A glutamate stands out on the helical face of this HPt domain-containing protein, offering its carboxylate right beside a patch of phenylalanines and valines. More acidic residues line the patch, and a 94-residue minibinder lies across it, using its third helix and the loop just before. All structures and binding outcomes here are computed predictions, and none comes from an assay.

Target sequence: MIDWAQIQQLEQDVGTEDLAEVTEVFLEEVDQAIDALRGVASLPNSDMASALHFLKGSAANLGFVQFANLCSDGEQLANNGASDAVKLEEIIATYDQSKHQFISQASNHCGLDFK

Starting binder: SELRRRIEEAVRRVLARLEPDDRGADRLQARFERVDARLRRAGASRTVIRIYPLAARRALREGRREEAFELLVELLGQYLSGDNADEVLAELER

In silico complex, binder last:
């Protein structure tokens, strides 16, 4: 679910202290956006595309590759007029699982330690 | 494309005005702070507009000017369009 090589490259690019800051911004921002989608059956095509585009951009840059791919697929559906086909519950569950994996395993792969 | 070329030229001009040291890195950061709200209105997350300038700043500080150029062009290329390019690029270059 997590591309740790990408996270390690990001750590090299920004340094460990800045990686920690960016990670905090990411988790706060994406948690809020995901929470707004919990229990939502669907959205209008433009709203769905915008929400998933936002999530995709954040996730892709932090190595949440499986979640980002699902957001990308959903964005394409919404752009083609099919937002009712977007599997929001799967997208949300994938984020929750990826976040769990990220928090539990980060110290094995980079300088982040959540405890 | 015409927009991509405009982006590249603007970034090249901005980087040409910056020292390859901490002062240039700080000035790069300040310039991107001026366009933060405009990029967010175009759909950029706080995560994205934090990552790319931080990485470009570090690249500039370490003398990797071409890498800084590529990072900033990639960021702007994702969020600029005909609707916002004039405003964003003008503010970035101010």

That glutamate is the target's E29, which initially accepts hydrogen bonds from binder residues R46 and T47. Each round mutates the best design so far, called the reference, and is judged against it.

## Round 1: R46D and L54D

What happens when R46D and L54D put aspartates on the binder's third helix? Predicted affinity is lower, and no reliable pose emerges. In the reference, R46 forms a salt bridge with target E28, and L54 rests against target D18. Charge repulsion is plausible at both places, but neither mutation can be blamed alone.

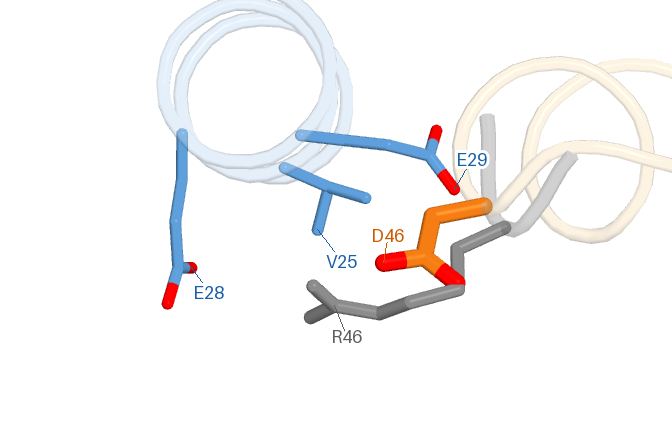
R46D is overlaid on the reference pose, with the old side chain gray, the new one orange, and target V25, E28 and E29 blue. Each close-up shows one of several predicted models, with close polar atoms joined by dashes; the text counts only contacts that most of the models share.

## Round 2: S45M

How does S45M fare in the binder's loop? It is expected to reduce affinity greatly. The serine lies against target F54 and hydrogen-bonds to target S58. Methionine lacks the hydroxyl and may be too long for this spot, though the variant's placement is uncertain.

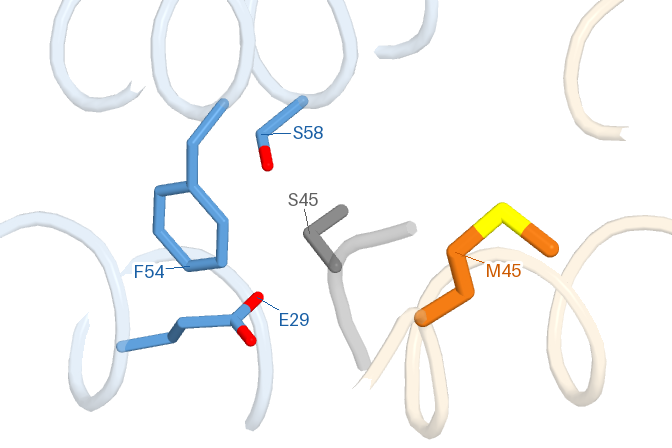
S45M is laid onto the reference pose beside target E29, F54 and S58.

## Round 3: A55R

What about A55R, midway along the third helix? This mutation is predicted to boost binding, and the variant becomes the reference. Alanine only grazes target D13 and V14, whereas arginine reaches target L10 and makes a salt bridge with D13. Its length and charge probably outweigh the packing lost between binder R58 and target V14.

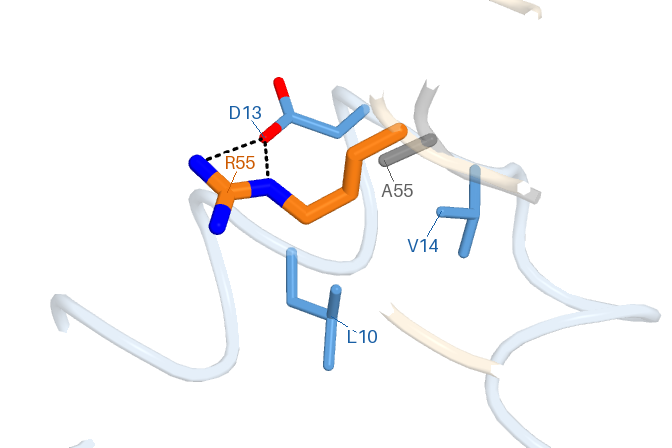
A55R is shown with target L10, D13 and V14.

## Round 4: R55W

And if R55W turns that arginine into tryptophan? Predicted affinity is far lower, with no dependable pose. A rigid, neutral ring cannot reproduce the salt bridge to target D13, and it may fit against target L10 less easily than a flexible chain.

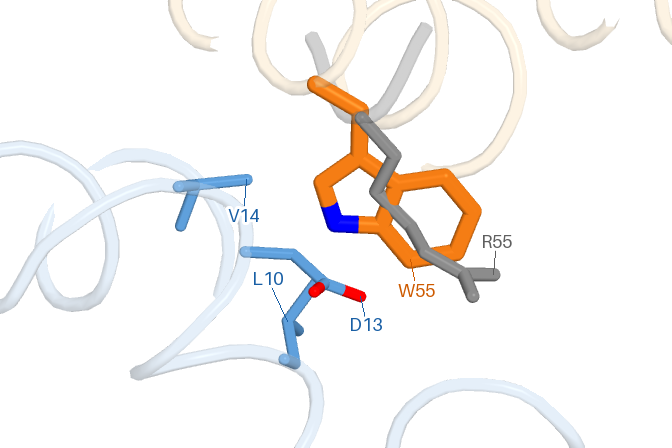
R55W appears beside target L10, D13 and V14.

## Round 5: R46N and T47I

What do R46N and T47I do at the start of the helix? Together they are predicted to diminish binding sharply. N46 hydrogen-bonds to target E29 but gives up arginine's contacts with target V25 and E28. I47 keeps the packing against target F26 and S58 and adds V22, yet loses threonine's hydrogen bonds to E29. The lost polar contacts may explain the drop, though each mutation's share is unknown.

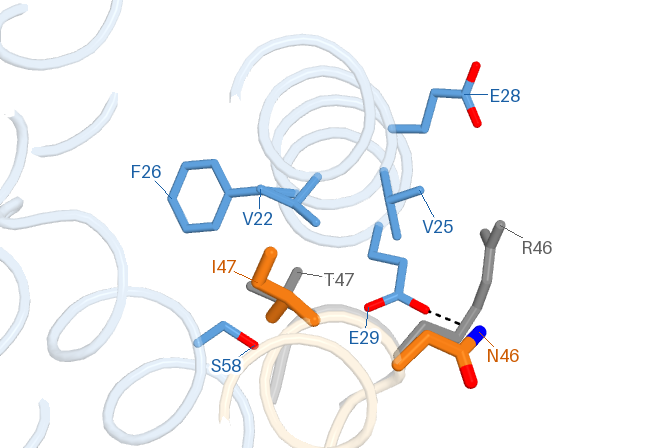
R46N and T47I are drawn among target V22, V25, F26, E28, E29 and S58.

## Round 6: A44G and R58A

Suppose A44G trims the loop while R58A trims the third helix: what follows? The pair is expected to enhance affinity greatly, and both join A55R in the reference. Binder position 44 only brushes target F54 before and after. A58 still touches target D13, without arginine's hydrogen bonds to the backbone of target Q12 and D13.

Elsewhere, binder V48 leaves target G57 and binder R55 loses its salt bridge, but binder E67 no longer sits near the like charge of target D13. Less repulsion or a more adaptable loop could help, although the contacts do not settle the cause.

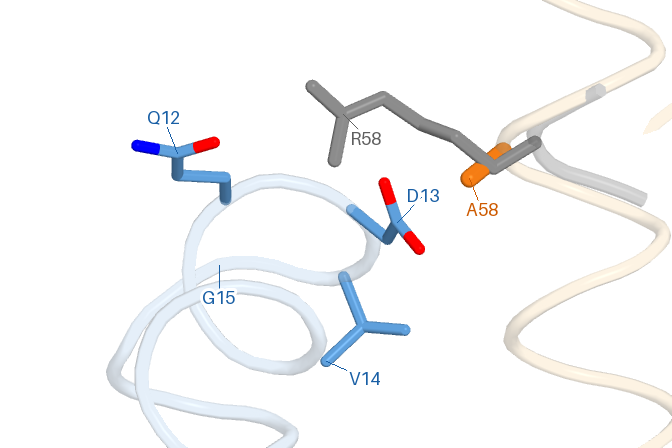
R58A is shown with target Q12, D13, V14 and G15.

## Round 7: S45N

Where does S45N leave the design? Predicted affinity is essentially unchanged, and the reference keeps serine. Asparagine preserves the contacts with target F54 and S58, while trading the hydrogen bond that serine now makes to target E29 for one to the F54 backbone. Another small, neutral hydrogen-bond donor apparently serves about as well.

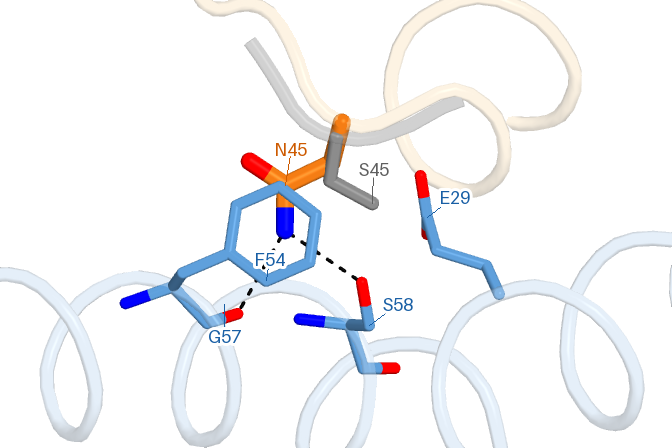
S45N sits among target E29, F54, G57 and S58.

## Round 8: T47Q

What comes of T47Q, one polar residue for another? It is predicted to diminish binding severely, and the complex cannot be modelled with confidence. Threonine nestles against target F26 and S58 while hydrogen-bonding to E29. Glutamine probably carries its polar group too far out to do both jobs.

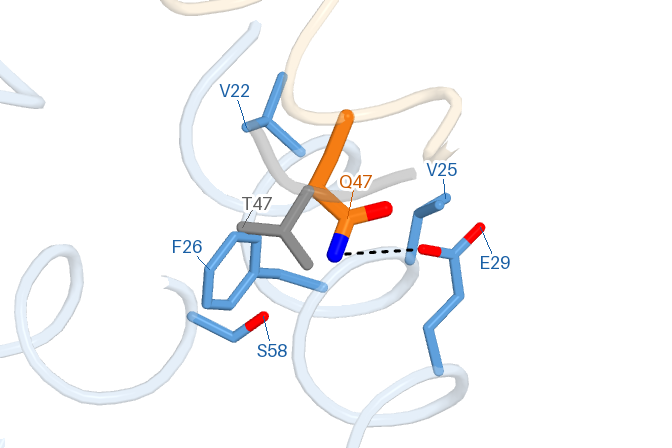
T47Q is drawn with target V22, V25, F26, E29 and S58.

## Round 9: S45D

How does the loop respond to S45D? Predicted affinity is much lower, and the pose is unresolved. Aspartate is about the size of the tolerated asparagine, so its chemistry is the likelier cause: it brings a negative charge near target E29, and its side chain cannot donate a hydrogen bond.

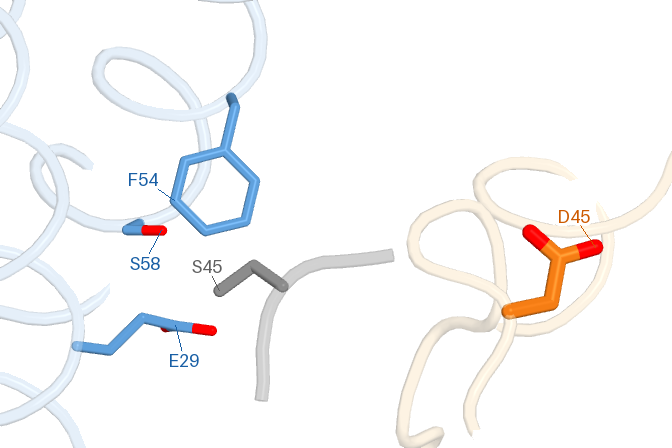
S45D is superimposed on the reference pose near target E29, F54 and S58.

## Round 10: R46M

What is the effect of R46M? Predicted binding holds about level, so the reference stands. Methionine keeps the backbone hydrogen bond to target E29 but drops arginine's packing and its salt bridge to target E28. Binder R50 also loses target E21 and V22, while binder V48 regains target G57. The E28 bridge therefore seems dispensable.

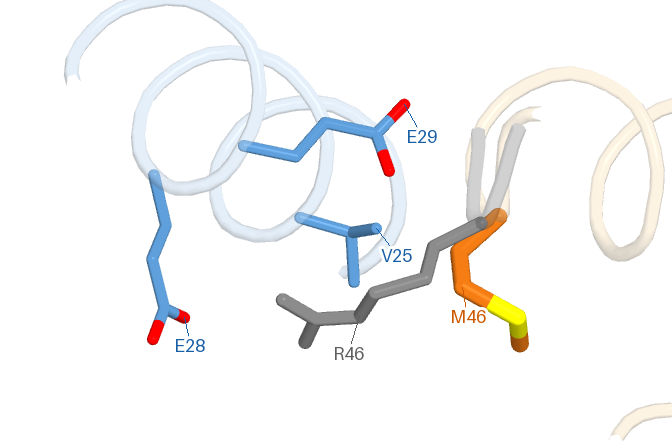
R46M appears with target V25, E28 and E29.

## Round 11: S45I and L54Y

What if S45I and L54Y enlarge side chains in both loop and helix? They are expected to reduce affinity substantially, leaving no trustworthy pose. Isoleucine cannot supply serine's hydrogen bonds to target E29 and S58, and tyrosine may crowd the place where leucine meets target V14 and D18. Either or both could be responsible.

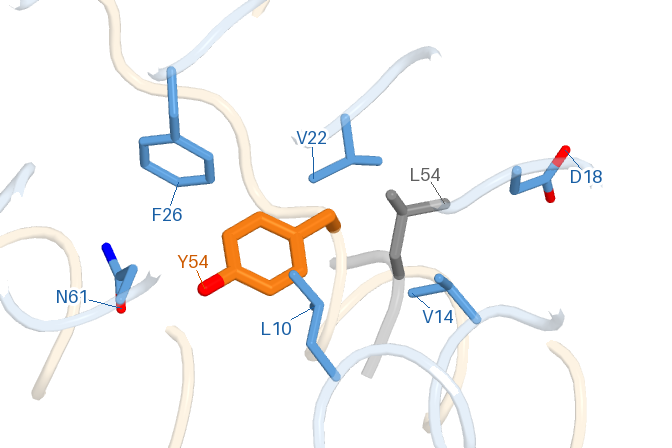
L54Y is shown amid target L10, V14, D18, V22, F26 and N61.

## Round 12: R57Y

Which way does R57Y, late in the third helix, move the prediction? Predicted affinity is far lower. The binder's arginine pairs with target D18, a salt bridge that neutral tyrosine cannot form. That loss is a likely cause, though the variant has no reliable pose to inspect.

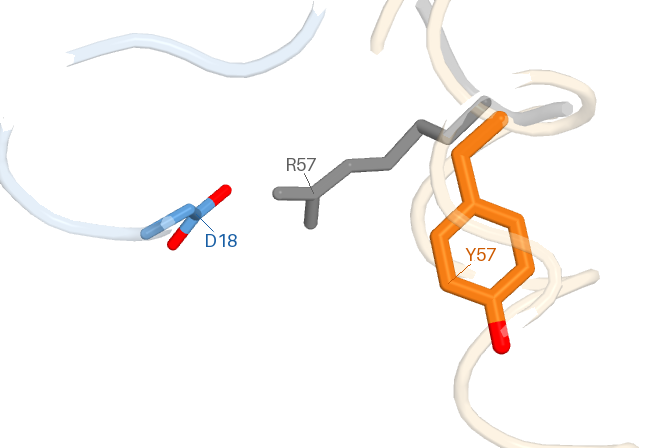
R57Y is placed on the reference pose next to target D18.

## Round 13: R55Q

What does R55Q do in the middle of the helix? It is predicted to diminish binding markedly. Glutamine touches target L10 as arginine does, but the binder shifts its position. Since the reference already lacks the salt bridge to target D13, the contacts explain little; arginine may contribute a broader attraction to this acidic surface.

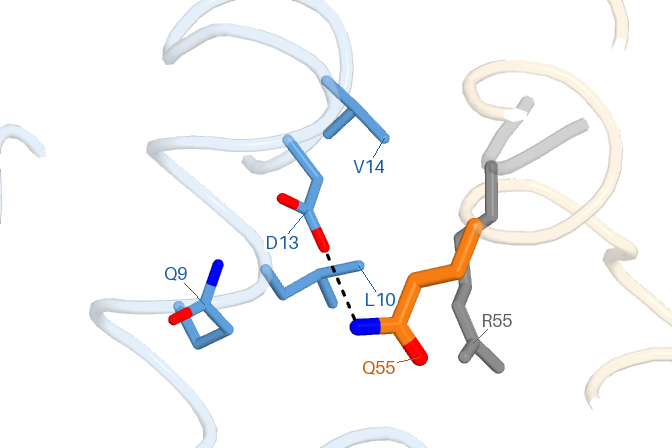
R55Q is drawn beside target Q9, L10, D13 and V14.

## Round 14: I51T

How about I51T, one helical turn earlier? This mutation is expected to reduce affinity steeply, and no convincing pose is found. Isoleucine fits among target L10, V22 and N61. The smaller, more polar threonine probably leaves this largely hydrophobic spot underfilled.

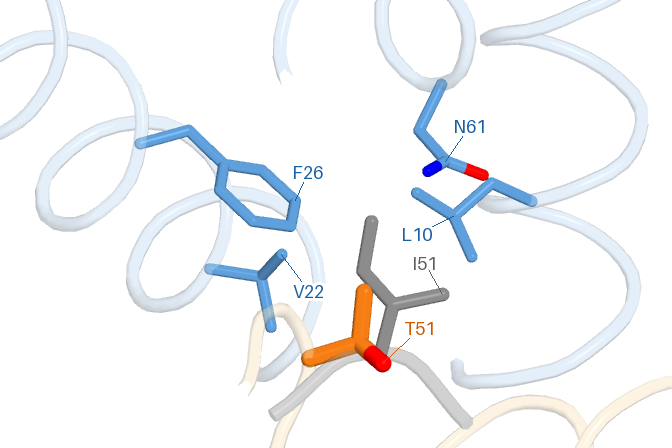
I51T appears among target L10, V22, F26 and N61.

## Round 15: R50N

And next door, what does R50N bring? Predicted affinity is much lower. Arginine bridges to target E21 and leans on V22, whereas asparagine merely skims target V25; binder A58 also parts from target D13. Lost reach and charge may matter, but R50's contacts vanish without penalty in round 10, so they are not the whole explanation.

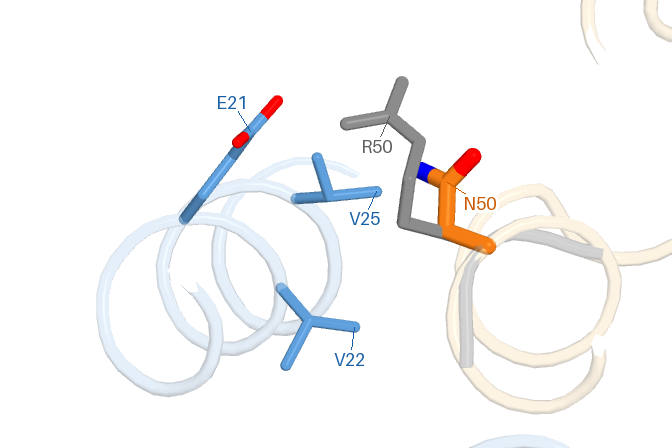
R50N is shown with target E21, V22 and V25.

## Round 16: R46Y

What happens when R46Y puts a ring at the head of the helix? It is predicted to diminish binding strongly. Tyrosine retains the contacts with target V25 and E29 but not the E28 bridge, which methionine also lacks at no clear cost. The ring may instead unsettle its neighbours: binder S45 loses its hydrogen bond to target E29, and binder R50 its packing against target V22.

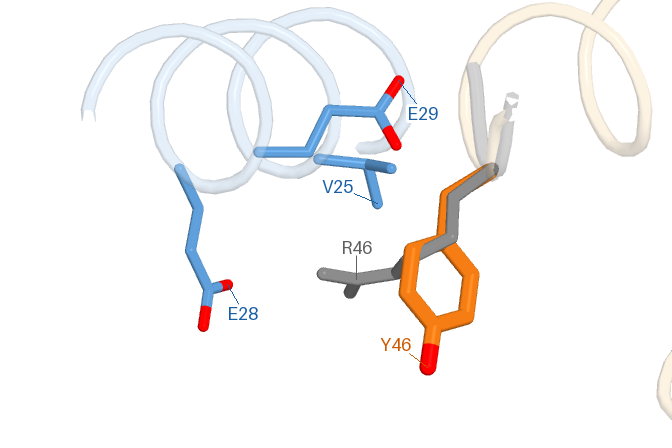
R46Y is drawn against target V25, E28 and E29.

## Round 17: L54E

How does the design take L54E? Predicted affinity is far lower, and the binder's placement becomes doubtful. Leucine lies against target V14 and D18. Glutamate would set a negative charge beside both a hydrophobic side chain and another carboxylate, probably a poor match for each.

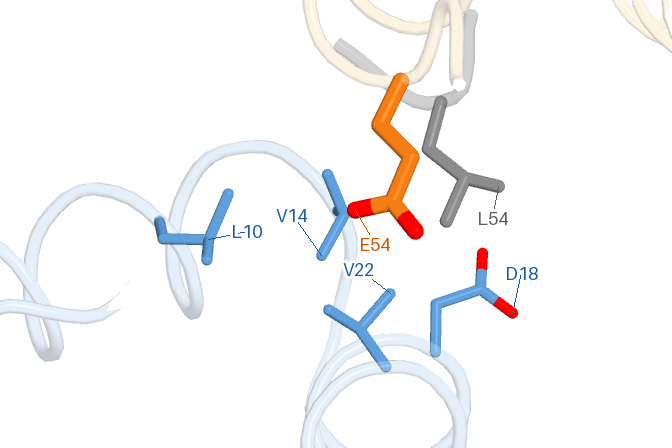
L54E is overlaid on the reference pose with target L10, V14, D18 and V22.

## Round 18: R46Y and A58S

What results when R46Y is combined with A58S? The combination is expected to reduce affinity greatly. The new serine hydrogen-bonds to the backbone of target D13, and binder V48 regains target G57. However, Y46 loses the E28 bridge and the packing against E29 on the target, and binder R50 slips off target V22. Tyrosine alone causes a large drop, so serine's own effect remains unclear.

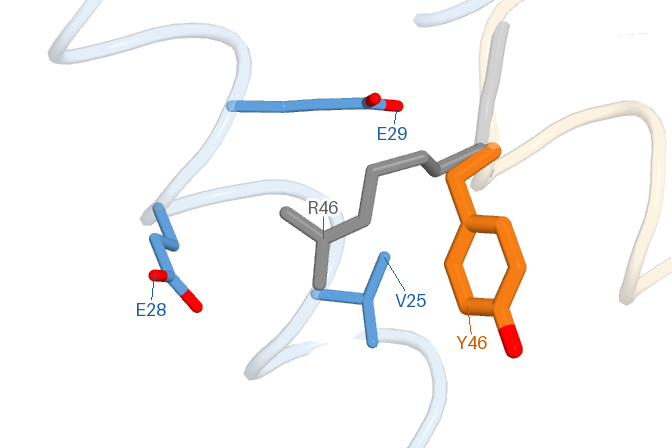
R46Y appears near target V25, E28 and E29.

## What this target wants

The best design is the reference from round 6, carrying A44G, A55R and R58A, with predicted affinity far higher than at the start.

Final binder: SELRRRIEEAVRRVLARLEPDDRGADRLQARFERVDARLRRAGGSRTVIRIYPLRARAALREGRREEAFELLVELLGQYLSGDNADEVLAELER

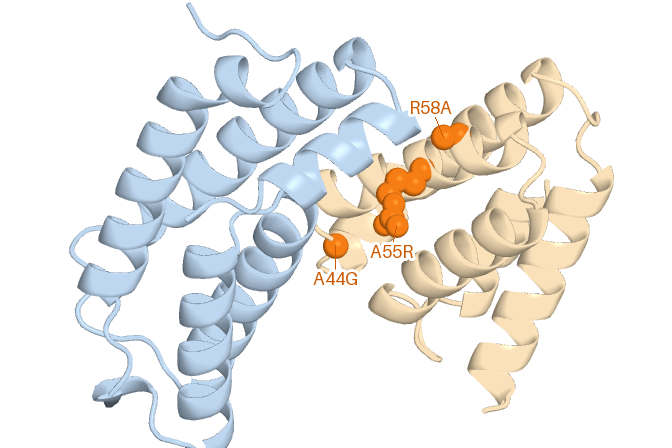
The whole final complex shows the target in pale blue and the binder in pale orange, with side chains that differ from the start as orange spheres.

Around target E29 and S58, the predictions favor compact, neutral hydrogen-bonding residues on the binder: serine or asparagine at 45 and threonine at 47. Binder position 46 bonds to E29 through its backbone and accepts the flexible chains of arginine or methionine. Over target L10, V14 and V22, they favor the aliphatic binder residues I51 and L54.

Along the acidic rim, they favor binder arginines at 50, 55 and 57, near target E21, D13 and D18 respectively. Positive charge is not needed everywhere, since alanine at binder position 58, together with glycine at 44, is predicted to boost binding greatly.

On the binder, the predictions argue against acidic side chains at 45 and 54, methionine at 45, glutamine at 47 and 55, aromatic rings at 46, 55 and 57, and shorter polar replacements at 50 and 51.